Client: The target is bacterial ribosome-binding factor A: MKRGFDRTQRVADLLQKALAQLLLQDMTDDRFRLVTVTGVSVTRDLSYAKVYVSVLMDENAKIKDTVLALNRAAKSLRYHLAREVDLRVVPELKFVYDESTAHGFRISQLIDSAVKKEKKS

The starting design is a 64-residue minibinder: MKEEIDEYIRLHRKFVRSRGSPEDMRELVAYLRKVEEMGKTDPEAAGYFTLMYKMYLQALYALS

Where do they meet?

Consultant: All structures and binding outcomes here are computed, not measured. The binder's helix 3 lies against the target's helical K17, A20, Q21 and L24 and its strand at V35 to V37. Side chains from binder helices 1 and 3 also gather around L56, on a target loop. Each candidate is compared with the parent, the best design so far.

Client: What does Q58I do?

Consultant: Predicted binding is weaker. The binder's Q58, on helix 3, rests against target A20 and T36 and hydrogen-bonds to the backbone of target V35 and V37. An isoleucine side chain cannot make those bonds, which may be why the candidate has no reliable placement on the target.

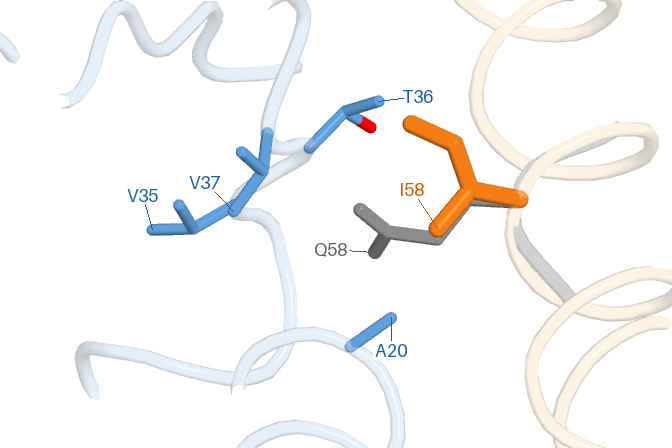
Q58I overlaid on the parent's pose near target A20, V35, T36 and V37, with the old side chain gray, the new one orange and target residues blue. These views use one predicted model apiece and draw its polar contacts as dashes; some don't hold up in repeat predictions, and the text doesn't count them.

Client: And Y61L?

Consultant: It comes out ahead in the prediction and becomes the parent. Both side chains lie against target K17 from helix 3, so the contacts don't explain the gain. Perhaps the smaller leucine fits the lysine's hydrocarbon stem better than a rigid ring does.

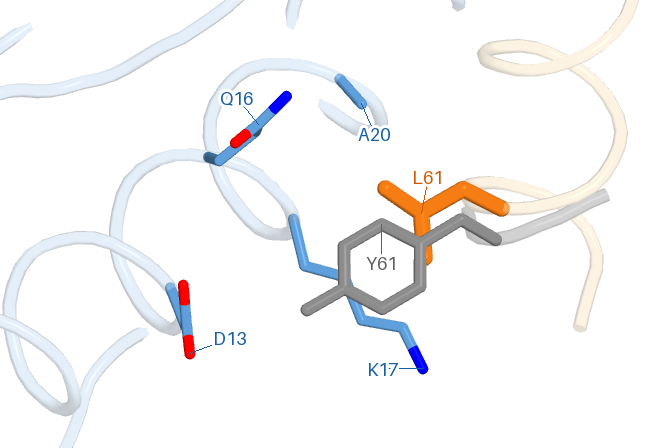
Y61L beside target D13, Q16, K17 and A20.

Client: How does M55Q fare?

Consultant: The predicted effect is strongly negative. The binder's M55, on helix 3, nestles against target L34 and L56, whereas the glutamine candidate cannot be placed with confidence. A polar amide between those leucines would probably give up water without finding a hydrogen-bond partner.

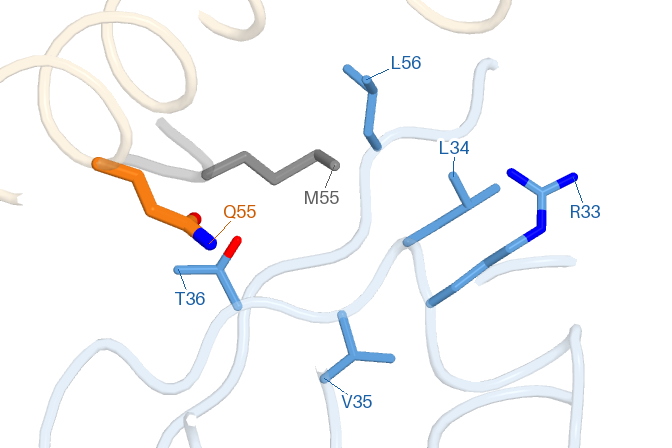
M55Q overlaid on the parent's pose, with target L34, T36 and L56.

Client: What about Y8V+S64L?

Consultant: That candidate is far less likely to bind, by the model. In the parent, Y8 on helix 1 meets target L56, while the terminal S64 only grazes target K17. No dependable pose emerges for the pair. Losing the ring against L56 is a plausible cause, but the two substitutions aren't separated.

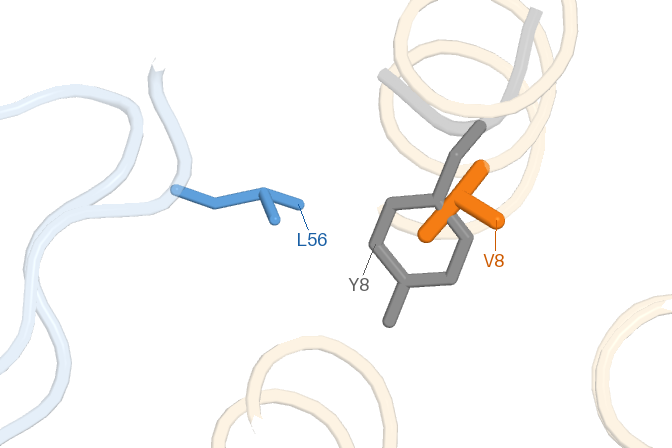
Y8V next to target L56.

Client: What happens with L63Y?

Consultant: It is expected to hurt. The binder's L63, near the end of helix 3, has no consistent contact with the target, and with tyrosine the binding arrangement becomes uncertain. The contacts offer no explanation.

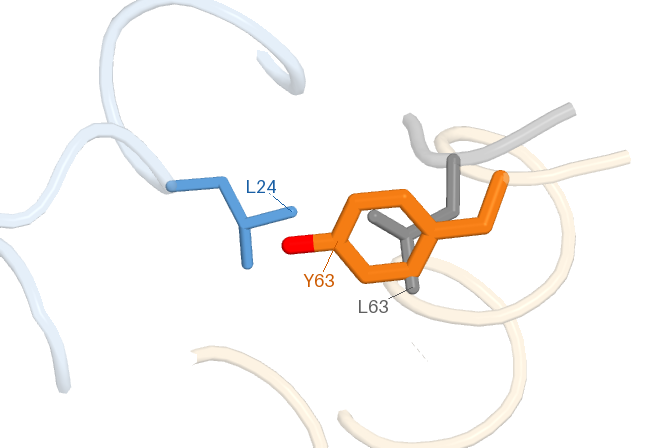
L63Y overlaid on the parent's pose, near target L24.

Client: And K54L?

Consultant: Predicted binding is much stronger, and K54L joins Y61L in the parent. The lysine on helix 3 only skims target T36, T38 and T101, while leucine settles against target T36 and G104. It likely covers the threonine's methyl group without the cost of partly burying a charge.

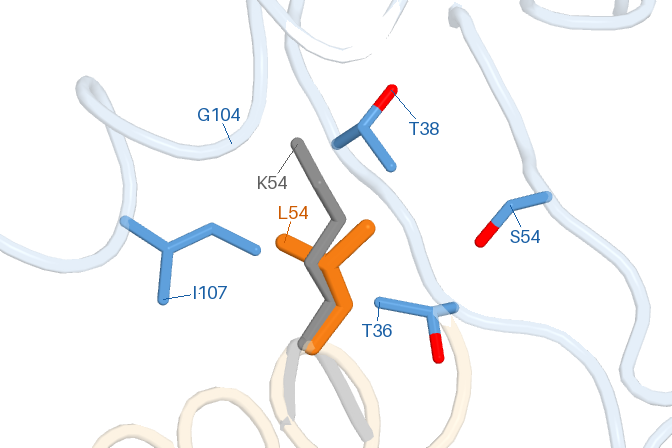
K54L with the old binder overlaid on the new pose, near target T36, T38 and G104.

Client: What does M25E do?

Consultant: Predicted binding is essentially unchanged, so the parent stays. Position 25 is on binder helix 2, and neither methionine nor glutamate keeps any steady contact with the target.

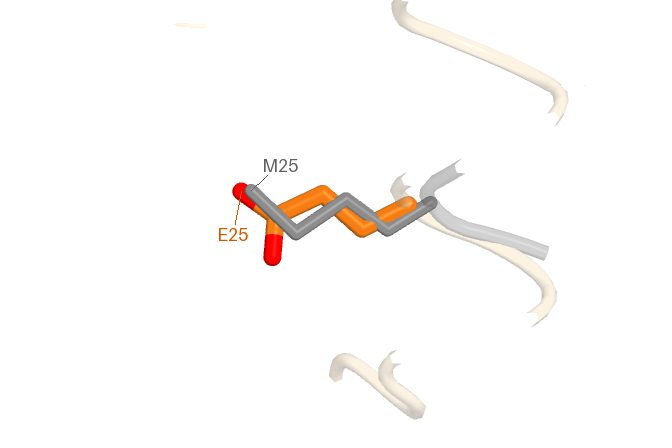
M25E, with no target residue close enough to draw.

Client: How about I5V+R13D?

Consultant: The pair comes out level in the prediction and isn't kept. On binder helix 1, valine touches target L56 as isoleucine does. Aspartate replaces the binder's positive R13 near target R33 and forms a salt bridge with it. That looks favorable, but water screens exposed charges, so the bridge may be worth little, or the substitutions may offset each other.

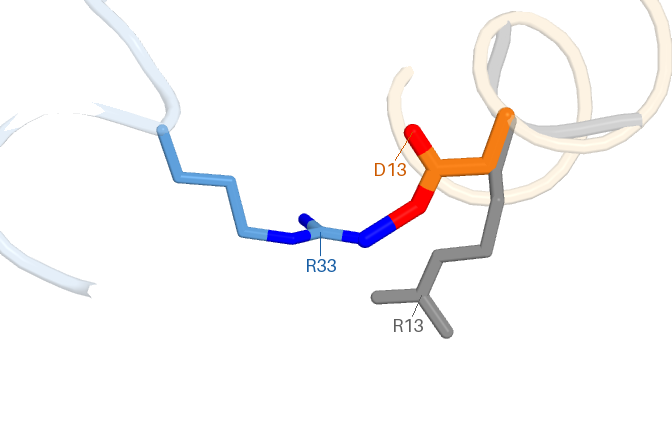
R13D with the old binder overlaid on the new pose, beside target R33.

Client: And A62M?

Consultant: It falls far behind in the prediction. The binder's A62, on helix 3, tucks against target A20, Q21 and L24, and its backbone hydrogen-bonds to Q21. With methionine there is no trustworthy pose. The helices probably approach too closely here for a long side chain.

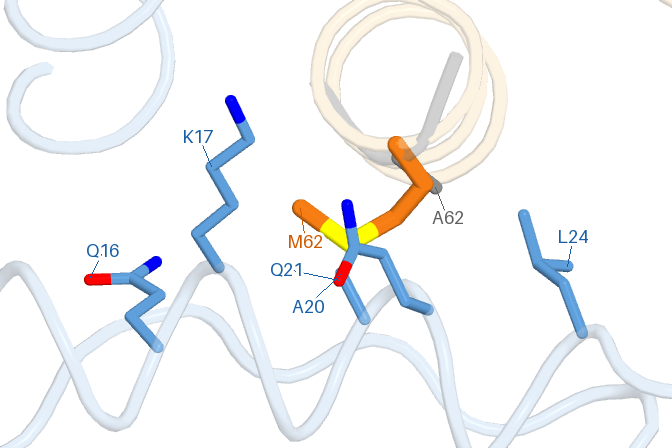
A62M overlaid on the parent's pose, among target A20, Q21 and L24.

Client: What is the effect of L60F?

Consultant: Predicted binding is much weaker. The binder's L60, on helix 3, touches target I111, but phenylalanine finds no lasting partner. The pose shifts, binder L61 leaves target Q16 and K17, and binder S64 loses a hydrogen bond to K17. The bulkier ring seems to unseat this end of the helix.

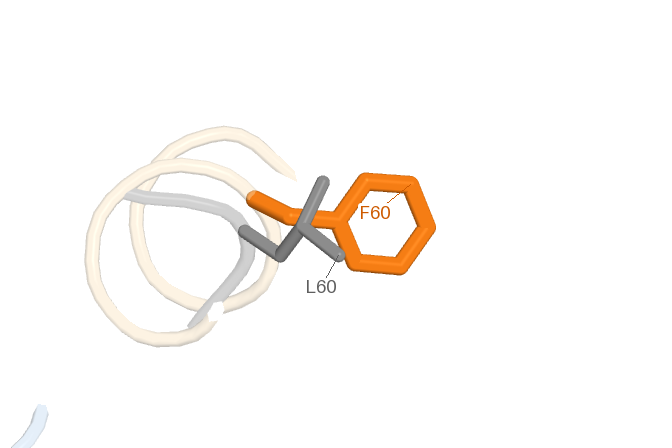
L60F with the old binder overlaid on the new pose and no target residue close enough to draw.

Client: And its neighbor, A59M?

Consultant: That is expected to hurt badly. The binder's A59 just brushes target L24, and methionine holds no contact of its own. Binder L63 now reaches target L24, while binder L61 loses target Q16, suggesting that the added bulk disturbs how helix 3 sits.

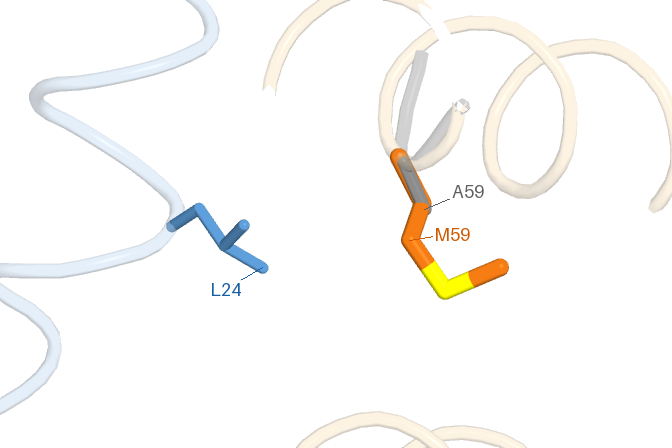
A59M near target L24.

Client: How does Q58F compare with the parent?

Consultant: By the model, it is much less likely to bind. Glutamine's hydrogen bonds to the backbone of target V35 and V37 are impossible for a phenyl ring, and the candidate has no convincing pose. The ring may also crowd the space by target A20 and T36.

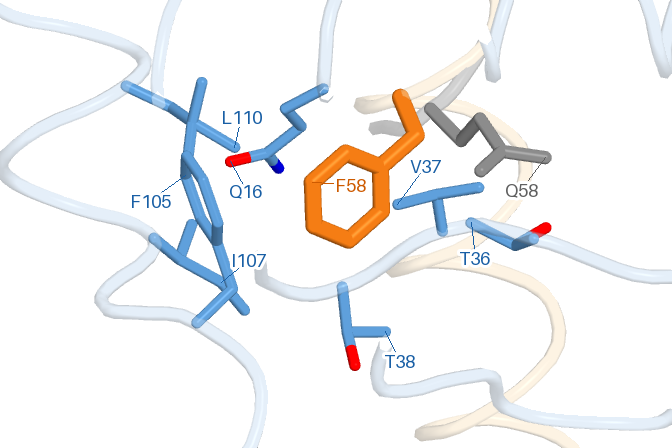
Q58F with target residues including Q16, T36, V37 and I107.

Client: What about Q58V?

Consultant: The predicted effect is large and negative. Valine touches target T36 and I107 but gives up target A20 and the hydrogen bonds to the strand. Binder I9 gains target L56, and binder L61 loses target Q16. The new nonpolar contacts apparently cannot replace what the amide supplies.

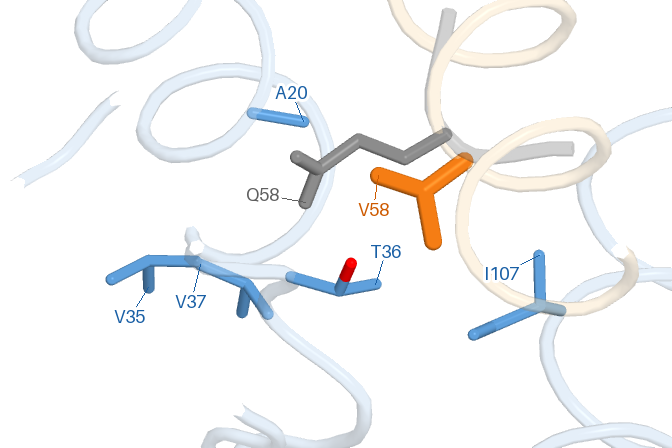
Q58V beside target A20, V35, T36, V37 and I107.

Client: And Y48K+T50H?

Consultant: The predicted effect is about neutral, and neither is carried forward. On helix 3, binder Y48 lies against target D58. Lysine keeps that contact, adds a salt bridge to it and hydrogen-bonds to the backbone of target M57. Either residue at binder position 50 only grazes target T101. The new polar bonds may merely repay the cost of shedding water.

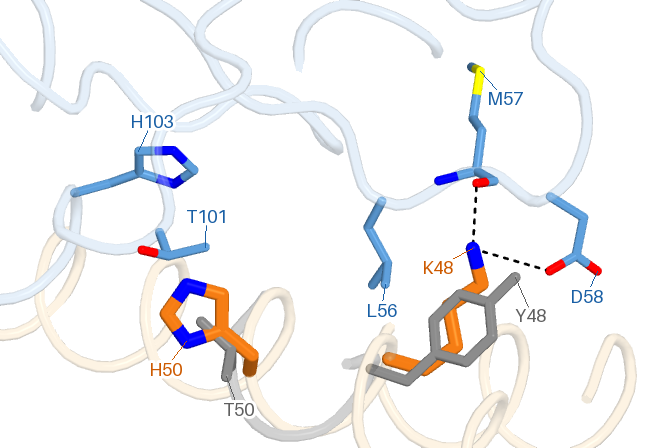
Y48K+T50H near target M57, D58 and T101.

Client: What does Q58N do?

Consultant: It comes out behind in the prediction. Asparagine still touches target T36, but loses target A20 and the bonds to target V35 and V37. It has glutamine's amide on a chain one carbon shorter, so reach seems to matter as well as chemistry.

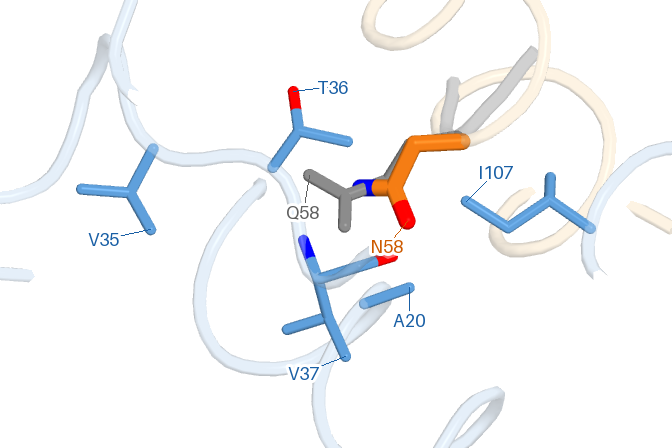
Q58N beside target A20, V35, T36 and V37.

Client: How does I5V+Y8F fare?

Consultant: Predicted binding is stronger, and both substitutions enter the parent. These helix 1 positions contact target L56 before and after. Dropping the hydroxyl while keeping the ring may suit that nonpolar partner. I5V also appears in the neutral pair with R13D, but neither substitution is seen alone, so the credit stays with the pair.

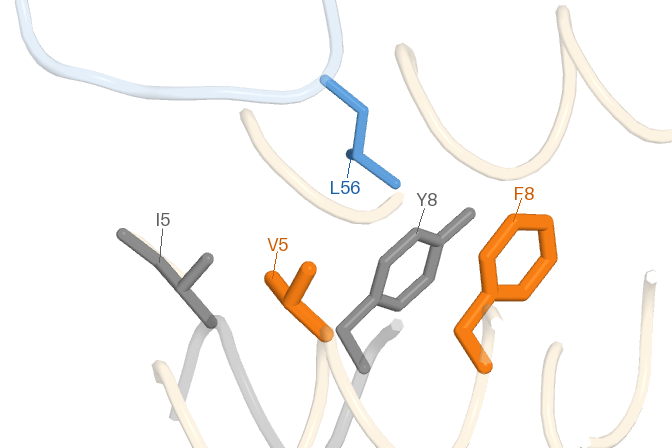
I5V+Y8F around target L56.

Client: And T50S+S64W?

Consultant: Together they are expected to hurt. Binder position 50 has no stable target contact either way. Binder S64 hydrogen-bonds to target K17 through backbone and side chain, whereas tryptophan rests on target V115 instead. Binder L54 also picks up target G104. Losing the K17 bonds may outweigh that packing, though T50S could contribute.

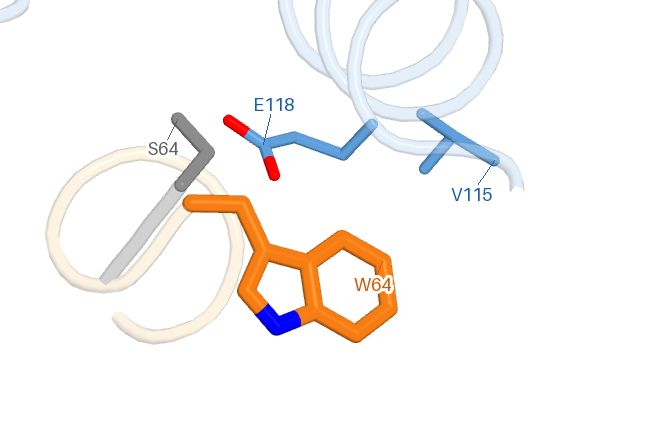
S64W with the old binder overlaid on the new pose, near target V115 and E118.

Client: What about L61F?

Consultant: The predicted effect is negative. Phenylalanine keeps leucine's contacts with target Q16 and K17 and adds target L110, so lost contacts aren't the explanation. Since tyrosine also trails leucine here, an aromatic ring probably fits this surface less well.

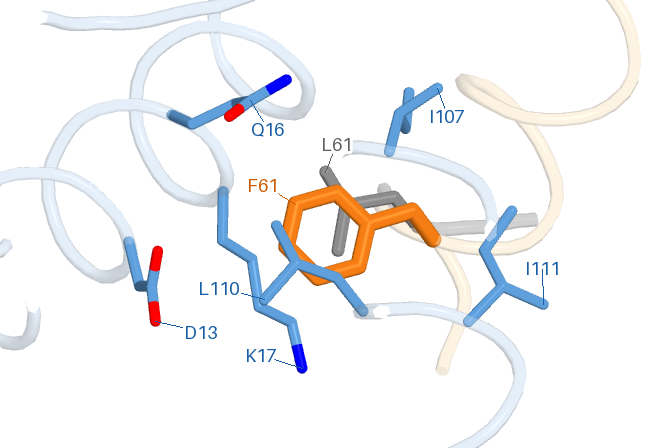
L61F with the old binder overlaid on the new pose, beside target Q16, K17 and L110.

Client: And F8L?

Consultant: Predicted binding is far weaker. Binder F8 presses against target L56, and leucine fails to hold that contact. Binder V5 loses L56 too, although binder I9 gains it, and binder S64 loses its backbone bond to target K17. The ring appears to organize the cluster around L56.

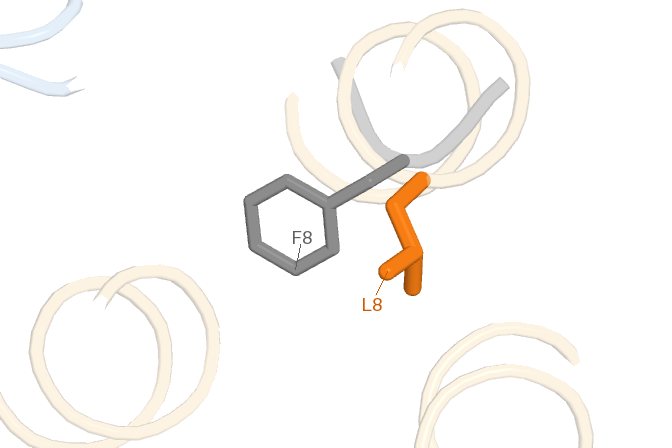
F8L with the old binder overlaid on the new pose and no target residue close enough to draw.

Client: Which design is best overall?

Consultant: The one carrying I5V+Y8F+K54L+Y61L. Its predicted binding is much stronger than the starting design's, and its interface is modelled with confidence. Its sequence is: MKEEVDEFIRLHRKFVRSRGSPEDMRELVAYLRKVEEMGKTDPEAAGYFTLMYLMYLQALLALS

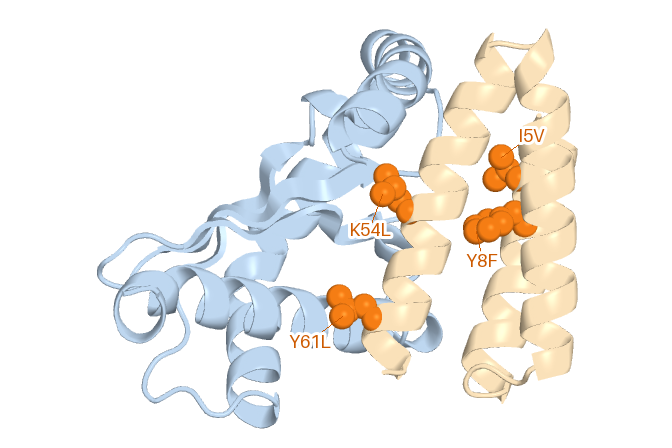
The final complex, with the target pale blue, the binder pale orange and the side chains of I5V+Y8F+K54L+Y61L as orange spheres.

Client: What does this target want from a binder?

Consultant: The predictions favor a nonpolar cluster around target L56, built from binder V5, F8, Y48, L51, M52 and M55, with an aromatic ring at position 8. They favor glutamine at binder position 58, bonding to the target strand's backbone, over isoleucine, valine, phenylalanine or asparagine. Leucine is preferred at binder position 54, against target T36, and at 61, against target Q16 and K17, with small alanines at binder positions 59 and 62.

On the binder, the predictions argue against methionine in place of those alanines, aromatic rings at 60, 61 or 63, and a polar amide at 55. Keeping S64 near target K17 looks prudent, though that evidence comes only from paired substitutions. Candidates that add salt bridges to target R33 or D58 show no net predicted gain, so close nonpolar fit and the glutamine's hydrogen bonds appear to matter more.